# Nanobody edits at the interface with a RidA family protein

Target, a RidA family protein: MSNSGTPRALRGVNPADVKPGGHYSSAMIAGDFVFLSGQTPRDADRQVIGDSIEEQTHATLANVERVLAAAGAGLEDVVKVTVYLTDMTLFSRFNARYSSWFARHEPARTTVEVGLQGVLVEIDVVAYLGN

Starting nanobody (VHH), numbered sequentially along the chain: ELQLVESGGGLVQAGGSLTVSCAASGFTNSINRMGWSRQAPGKERELVAMIFLSDYTKYADTVEGRFTISRDNAKNTLYLQMNSLKPEDTAMYYCVARALVPDGGRPTPEPYWGQGTQVTVSG

Co-folded model of the target and the binder:
């Protein structure tokens, strides 16, 4: 809970290329924490970026970073990552690409296999701004 | 340790152009975002431009369309191209980086600052 906030000081955030107060929030700020909705490897027109898990992981993490930036945060602030893979045989290749984005910072992470529509990977994160 | 050294500041006429540079050394692979802030006399420091790990960029409204941030990762160098300069752009320009560096097992994502380079726009 922010010291300057009201009892309902929750704020939805969208990337700059989405109108304020759009259809739904890409992130929610609650006190010192930022919660992201699941990001996928899609562009602003909802088209999938890349065919390989390597390309899609890059695109997904770039979208995570963009949403974090809209909330005033960066990857250095991430404390928890949840990874959704359509096929766990992709884990090693996913992990190799993921690791380059968190070279010096290893947040807690969960990776699970789930059904996904039209993409190989989806990622949400929680960031902490209280540092 | 991470060090940032700016260069390229100077005196320029209104309407002119100038590029400032920031050379980074030390723990550069821990940098997640870099940018430029400026401080005019008697004013608060203001973020001008930021570039993120993904190459996503953000600009202050007052400079968008006139300034371009870029970087050369092979040289660990950040650039700010400033076009259509106005007297209001006169300021000390600081390179800033956000990084996680080791400090005995407790990394902190603190900003690291250069010493600044002066840009003065006359006319």
């Amino acid at each position: 809970m922010s010291n300057s906030g009201t009892p309902r000081a929750l704020r939805g955030v969208n990337p700059a290329d989405v109108k304020p107060g759009g259809h739904y929030s890409s992130a929610m700020i609650a006190g010192d924490f930022v919660f992201l909705s699941g990001q996928t490897p899609r562009d602003a027109d909802r088209q999938v970026i890349g065919d390989s898990i390597e390309e899609q992981t890059h695109a997904t993490l770039a979208n995570v970073e963009r949403v974090l930036a809209a909330a005033g945060a960066g990857l250095e602030d991430v404390v928890k990552v949840t990874v959704y893979l359509t096929d766990m045989t992709l884990f090693s290749r996913f992990n190799a690409r993921y690791s380059s984005w968190f070279a010096r910072h290893e947040p807690a992470r969960t990776t699970v296999e789930v059904g996904l529509q039209g993409v190989l990977v989806e990622i949400d994160v929680v960031a902490y701004l209280g540092n | 340790e991470l060090q940032l050294v700016e260069s390229g500041g100077g005196l320029v006429q209104a309407g002119g152009s100038l590029t400032v540079s920031c050379a980074a050394s030390g723990f550069t692979n821990s940098i997640n975002r870099m940018g430029w802030s400026r401080q005019a006399p008697g004013k608060e420091r203001e973020l001008v431009a930021m570039i993120f790990l993904s190459d996503y960029t953000k600009y202050a409204d007052t400079v968008e369309g006139r300034f371009t941030i870029s970087r050369d990762n092979a040289k660990n160098t950040l650039y700010l191209q400033m076009n259509s300069l106005k007297p209001e752009d006169t300021a000390m320009y600081y390179c800033v980086a956000r990084a996680l560096v080791p400090d005995g097992g407790r990394p902190t994502p603190e900003p690291y600052w250069g010493q600044g380079t002066q840009v003065t726009v006359s006319g």

All structures and binding outcomes here are computational predictions, and none comes from an assay.

## The CDR loops against the target helices

The first variant carries N32->Y/R33->Y in CDR1 and is predicted to bind far worse than the starting design, which serves as the template, meaning the best design so far. In the template, both binder residues rest against target E76, and R33 forms salt bridges with target E76 and D77. The tyrosines add bulk and remove a positive charge facing this acidic pair. The variant has no reliable binding geometry, and either edit could be responsible.

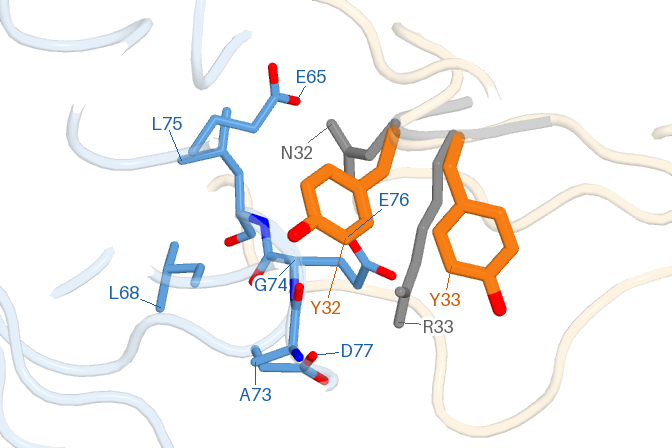
N32->Y/R33->Y is overlaid on the template pose near target L75, E76 and D77, with old side chains in gray, new ones in orange and target residues in blue. Only one of the repeated predictions is pictured each time, with dashes for its possible hydrogen bonds; the description keeps to bonds found in a majority of the models.

In CDR2, S54->K/Y56->E is predicted to weaken binding greatly. Binder S54 fits against target A62 and W101 and hydrogen bonds to target E65 through both backbone and side chain, while binder Y56 lies on target R66 and A69. The variant cannot be placed with confidence. Lysine may be too long for the serine's niche, and glutamate, although complementary in charge to R66, gives up an aromatic packing surface.

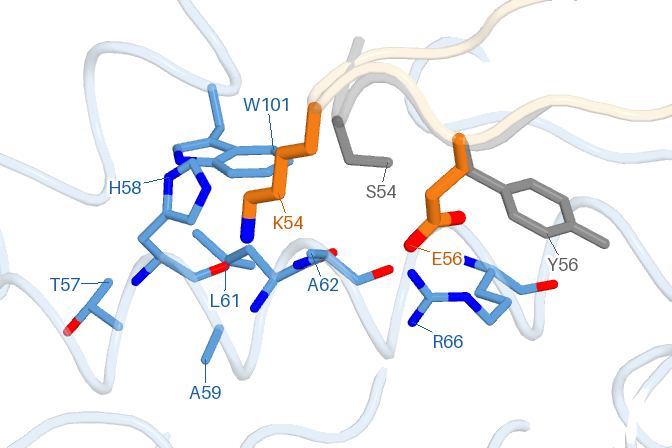
S54->K/Y56->E is overlaid on the template pose beside target A62, R66 and W101.

With N32->Y alone, predicted affinity decreases sharply. The template's asparagine sits against target E76, whereas the tyrosine variant yields no dependable complex. This edit is therefore damaging even with binder R33 intact, possibly because a large ring is hard to accommodate so close to the salt bridges.

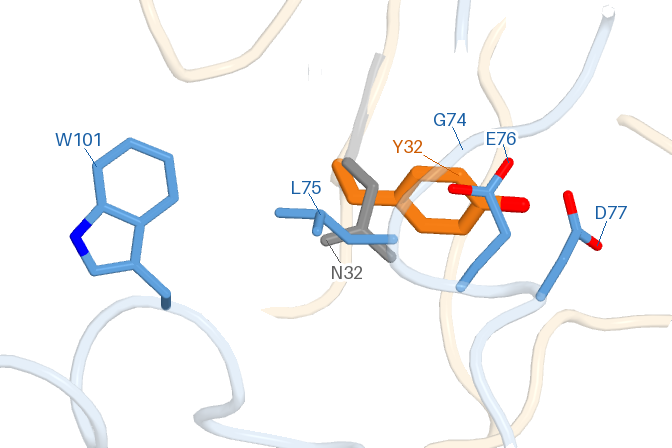
N32->Y is superimposed on the template pose near target L75, E76, D77 and W101.

The CDR1 variant R33->M is predicted to bind much worse. Methionine keeps a long, flexible side chain but cannot form the arginine's salt bridges with target E76 and D77, and the binder no longer settles into a clear position. Length and nonpolar contact alone appear insufficient here.

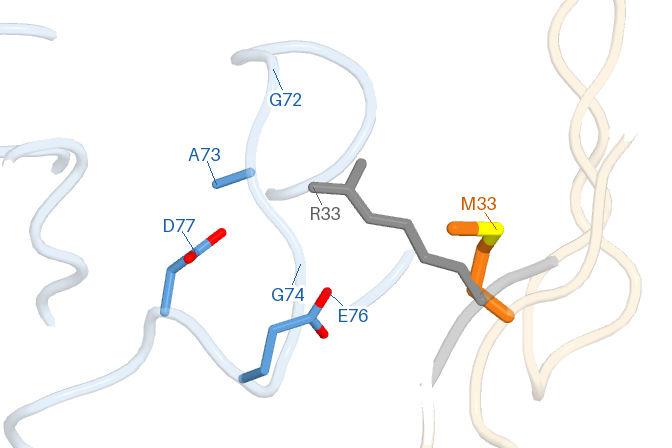
R33->M is shown with target G74, E76 and D77.

Combining edits in CDR2 and CDR3, Y56->P/L100->V is predicted to weaken binding severely. Proline removes the ring that covers target R66 and A69 and constrains the binder's backbone. Valine has less reach than the leucine that meets target E76 and H105. Both are plausible costs, but the modelled complex is too uncertain to show new contacts, and the two effects cannot be separated.

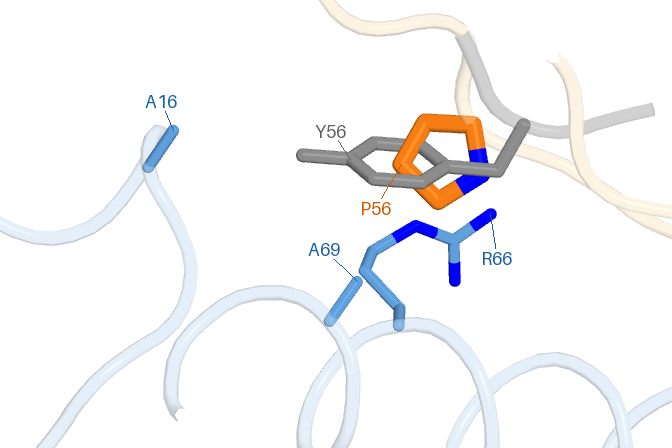
Y56->P is overlaid on the template pose near target R66 and A69.

Predicted affinity decreases with R33->K in CDR1. Lysine preserves the positive charge facing target E76 and D77, yet no trustworthy pose emerges. The loss is smaller than with methionine, which suggests that charge supplies part of what is needed. The rest may depend on arginine's broad guanidinium group, which is better shaped to engage neighboring carboxylates together.

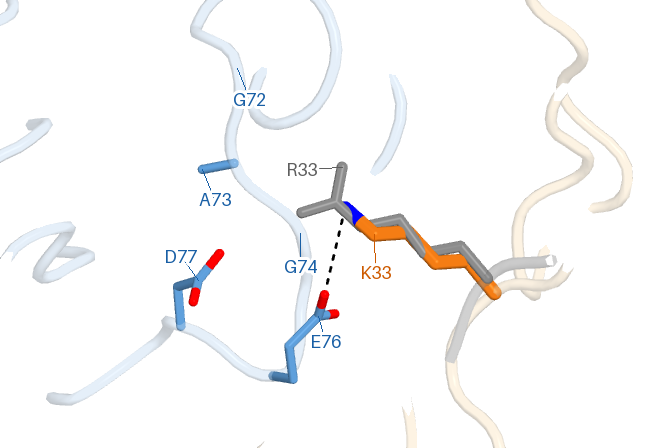
R33->K is shown beside target G74, E76 and D77.

The variant N32->Y/F52->Y, spanning CDR1 and CDR2, is predicted to bind far worse, so the starting design remains the template. There, binder N32 contacts target E76 and binder F52 lies against target E65 and A69, but the variant's contacts cannot be assigned reliably. Because N32->Y causes a large loss by itself, this result says little about position 52.

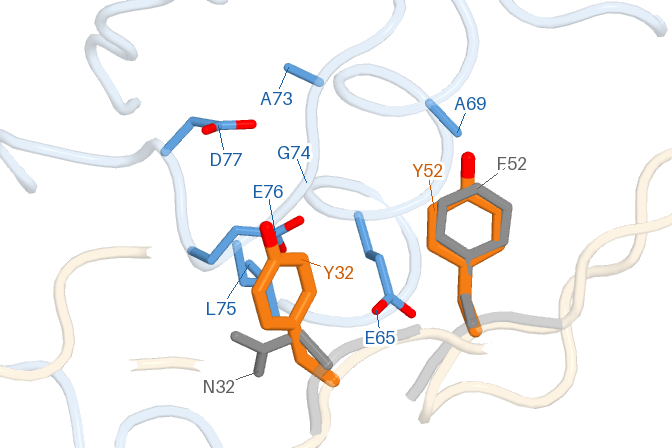
N32->Y/F52->Y is superimposed on the template pose with target E65, A69, E76 and D77.

## CDR2 and the surface around target E65

The CDR2 edits L53->F/Y56->F are predicted to strengthen binding. Binder F53 keeps the leucine's backbone hydrogen bond to target E65 and its contact with target W101, and the larger ring also reaches target L75 and S100. Binder F56 covers target R66 and A69 as the tyrosine does, so the hydroxyl seems dispensable. Fuller hydrophobic packing at position 53 is a reasonable explanation, although neither edit is tested alone. Both enter the template.

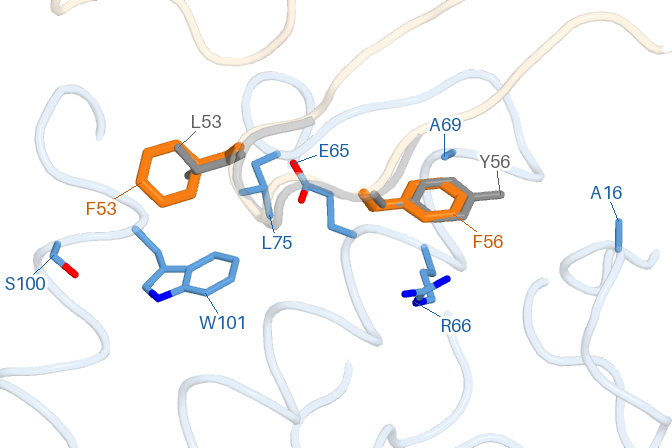
L53->F/Y56->F is shown among target E65, R66, A69, L75, S100 and W101.

On this new template, predicted affinity increases with F52->Y in CDR2, and the edit is carried forward. The tyrosine lies against target E65 and A69 just as the phenylalanine does, so the contacts do not explain the gain. A hydroxyl may suit this partly polar surface, but no new hydrogen bond is evident. The earlier pairing with N32->Y gives no sign of this benefit, illustrating how a damaging partner can obscure a useful edit.

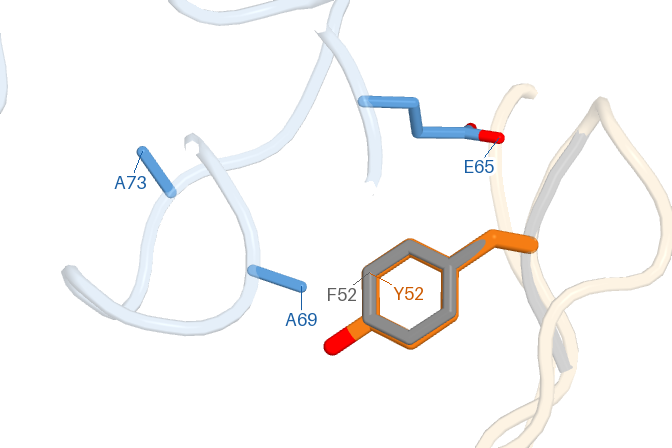
F52->Y is shown with target E65, A69 and A73.

## CDR1 and the rim of the interface

Applied to the template that now holds Y52, F53 and F56, N32->Y is predicted to weaken binding greatly. The tyrosine retains contact with target E76, adds target L75 and hydrogen bonds to the backbone of target W101. However, the binder shifts, and its CDR3 residues L100 and P109 lose their contacts with E76. The local gains appear to be outweighed by disruption elsewhere, and the template keeps N32.

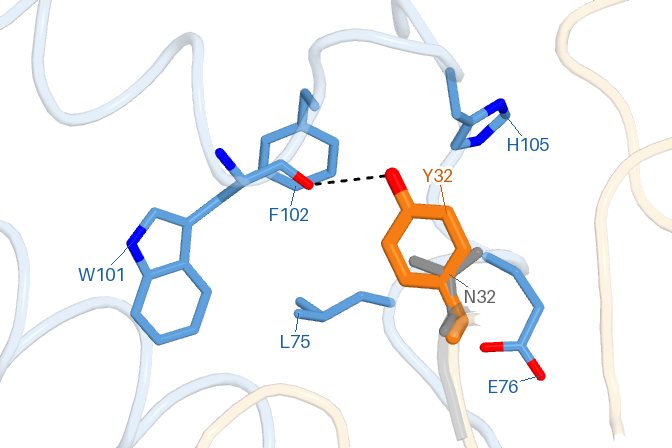
N32->Y is shown near target L75, E76, W101 and H105.

The variant M34->S/P107->I, with edits in CDR1 and CDR3, is predicted to bind much worse. Neither original binder residue has a persistent target contact. S34 likewise has none, and I107 only grazes target R104, yet the binder moves on the target. An indirect effect is possible, through altered packing inside the nanobody or the loss of a proline that shapes CDR3.

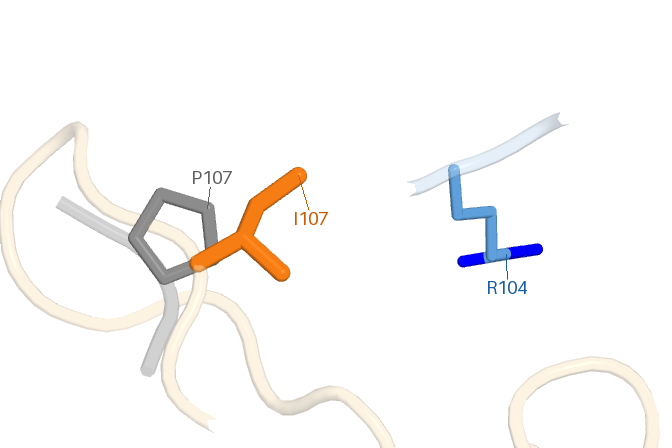
P107->I is shown beside target R104.

In CDR2, F56->W/K58->E leaves predicted affinity about the same. Tryptophan keeps the phenylalanine's contact with target R66 but not with target A69. Glutamate loses the lysine's hydrogen bond to the A69 backbone and only brushes that residue. These contacts may contribute little, or the edits may bring offsetting benefits. Neither is retained.

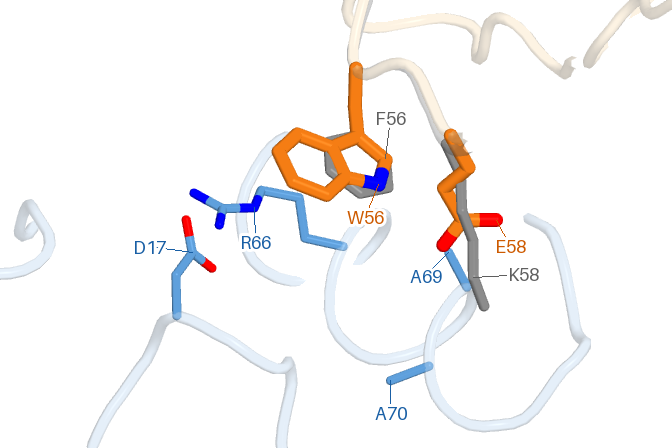
F56->W/K58->E is shown with target R66, A69 and A70.

The CDR1 variant N29->D/M34->S is predicted to bind about as well as the template and is not adopted. Binder residue 29 makes only glancing contact with target R104 as either asparagine or aspartate, so the added charge produces no salt bridge. Binder residue 34 still has no lasting contact. The tolerance of M34->S here points toward P107->I, or its combination with M34->S, as the source of the earlier loss.

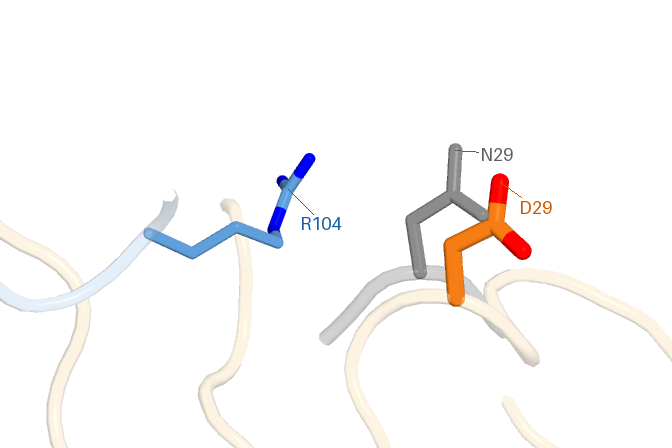
N29->D is shown beside target R104.

## The acidic residues and R104 of the target

Predicted affinity falls steeply with R33->G/S54->G, in CDR1 and CDR2. The glycines remove both the side chain that pairs with target E76 and D77 and the hydroxyl that bonds to target E65, and they may also loosen the loops. No well-defined complex results. The loss agrees with the other replacements of binder R33, so the separate cost of S54->G remains unknown.

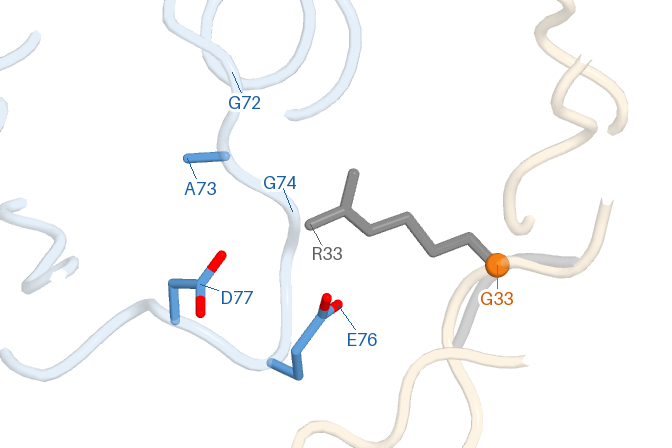
R33->G is overlaid on the template pose near target G74, E76 and D77.

In the same two loops, S30->E/F53->M is predicted to weaken binding severely. Binder S30 scarcely reaches target R104, whereas binder F53 sits against target L75 and W101. The variant's placement is uncertain. Exchanging a rigid ring for flexible methionine seems the likelier cause, given these contacts, but an effect of the new negative charge cannot be excluded.

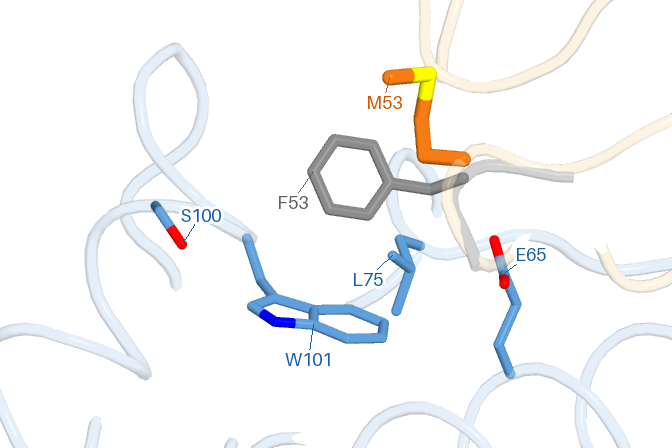
F53->M is superimposed on the template pose with target E65, L75, S100 and W101.

The single CDR1 edit S30->R makes no appreciable difference to predicted binding, and the template keeps its serine. Like serine, arginine merely skims target R104, which suggests that the position is too peripheral for like charges to impose much penalty. Elsewhere, binder P109 recovers a contact with target N131 seen in the starting design, without evident benefit.

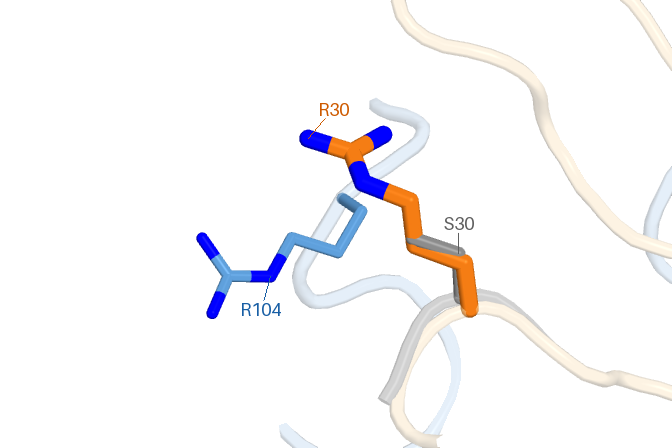
S30->R is shown beside target R104.

With R33->E/R98->H, in CDR1 and CDR3, the nanobody is predicted to bind far worse. Both template arginines form salt bridges with target E76 and D77. Glutamate reverses one charge, and histidine is shorter and mostly neutral at physiological pH. The variant has no convincing docking arrangement, consistent with attraction to the acidic pair giving way to repulsion, although the share due to R98->H is unresolved.

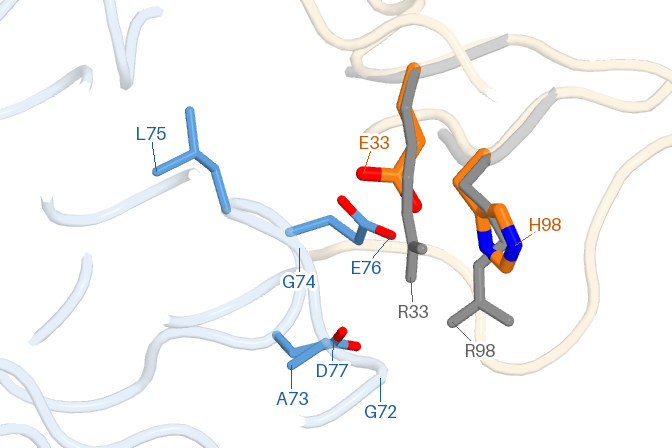
R33->E/R98->H is overlaid on the template pose near target L75, E76 and D77.

## Positions flanking the CDR2 and CDR3 contacts

The variant T57->K/P111->T, in CDR2 and CDR3, is predicted to bind better and becomes the template. Neither position contacts the target consistently, before or after editing. Binder P109 regains its contact with target N131, but S30->R does the same with no gain, so the contacts do not account for the result. A change in loop conformation or overall charge is possible, and neither edit can be credited alone.

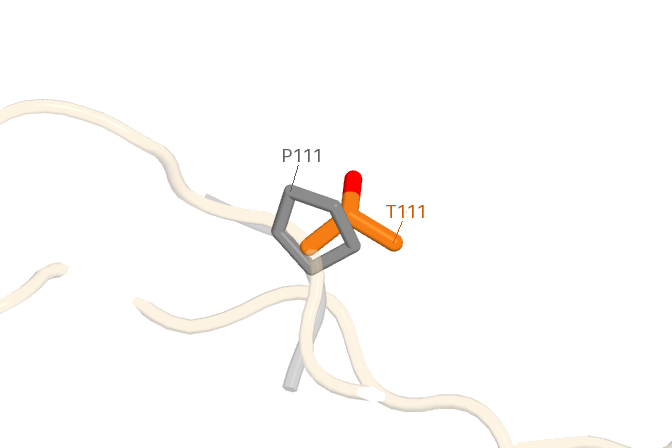
P111->T is shown with no target residue close enough to be drawn.

## The complex and the target's preferences

The best design overall carries F52->Y/L53->F/Y56->F/T57->K/P111->T. It is predicted to bind far better than the starting nanobody, and its interface is modelled with confidence.

Final sequence: ELQLVESGGGLVQAGGSLTVSCAASGFTNSINRMGWSRQAPGKERELVAMIYFSDFKKYADTVEGRFTISRDNAKNTLYLQMNSLKPEDTAMYYCVARALVPDGGRPTPETYWGQGTQVTVSG

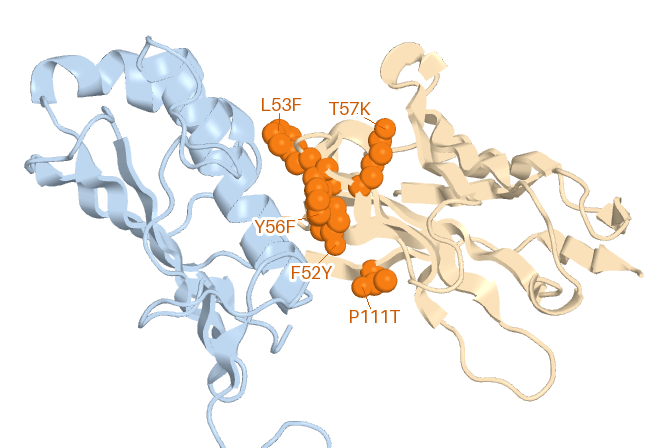
The whole final complex is shown with the target in pale blue, the binder in pale orange and the side chains that differ from the start as orange spheres.

The predictions favor arginines at binder positions 33 and 98, both paired with target E76 and D77. The evidence is strongest at 33, where even lysine lowers predicted affinity, whereas 98 is changed only in combination. Binder N32, L100 and P109 pack around the same target glutamate, and the compact asparagine is preferred to tyrosine at 32.

In CDR2, the predictions favor aromatic side chains against the target helices: tyrosine at 52 on target E65 and A69, phenylalanine at 53 on target L75 and W101, and a ring at 56 on target R66. Among them, the small binder residue S54 hydrogen bonds to target E65. Binder K57 and T111 are favored as a pair, for reasons that remain unclear, while positions 29, 30, 34 and 58 each tolerate at least one substitution.

The clearest edits to avoid are replacing binder R33 and placing tyrosine at 32. Paired edits also argue for caution with replacing S54, removing the rings at 53 or 56, and changing P107. A new contact appears to be of little value if it displaces the binder from its packing around target E76.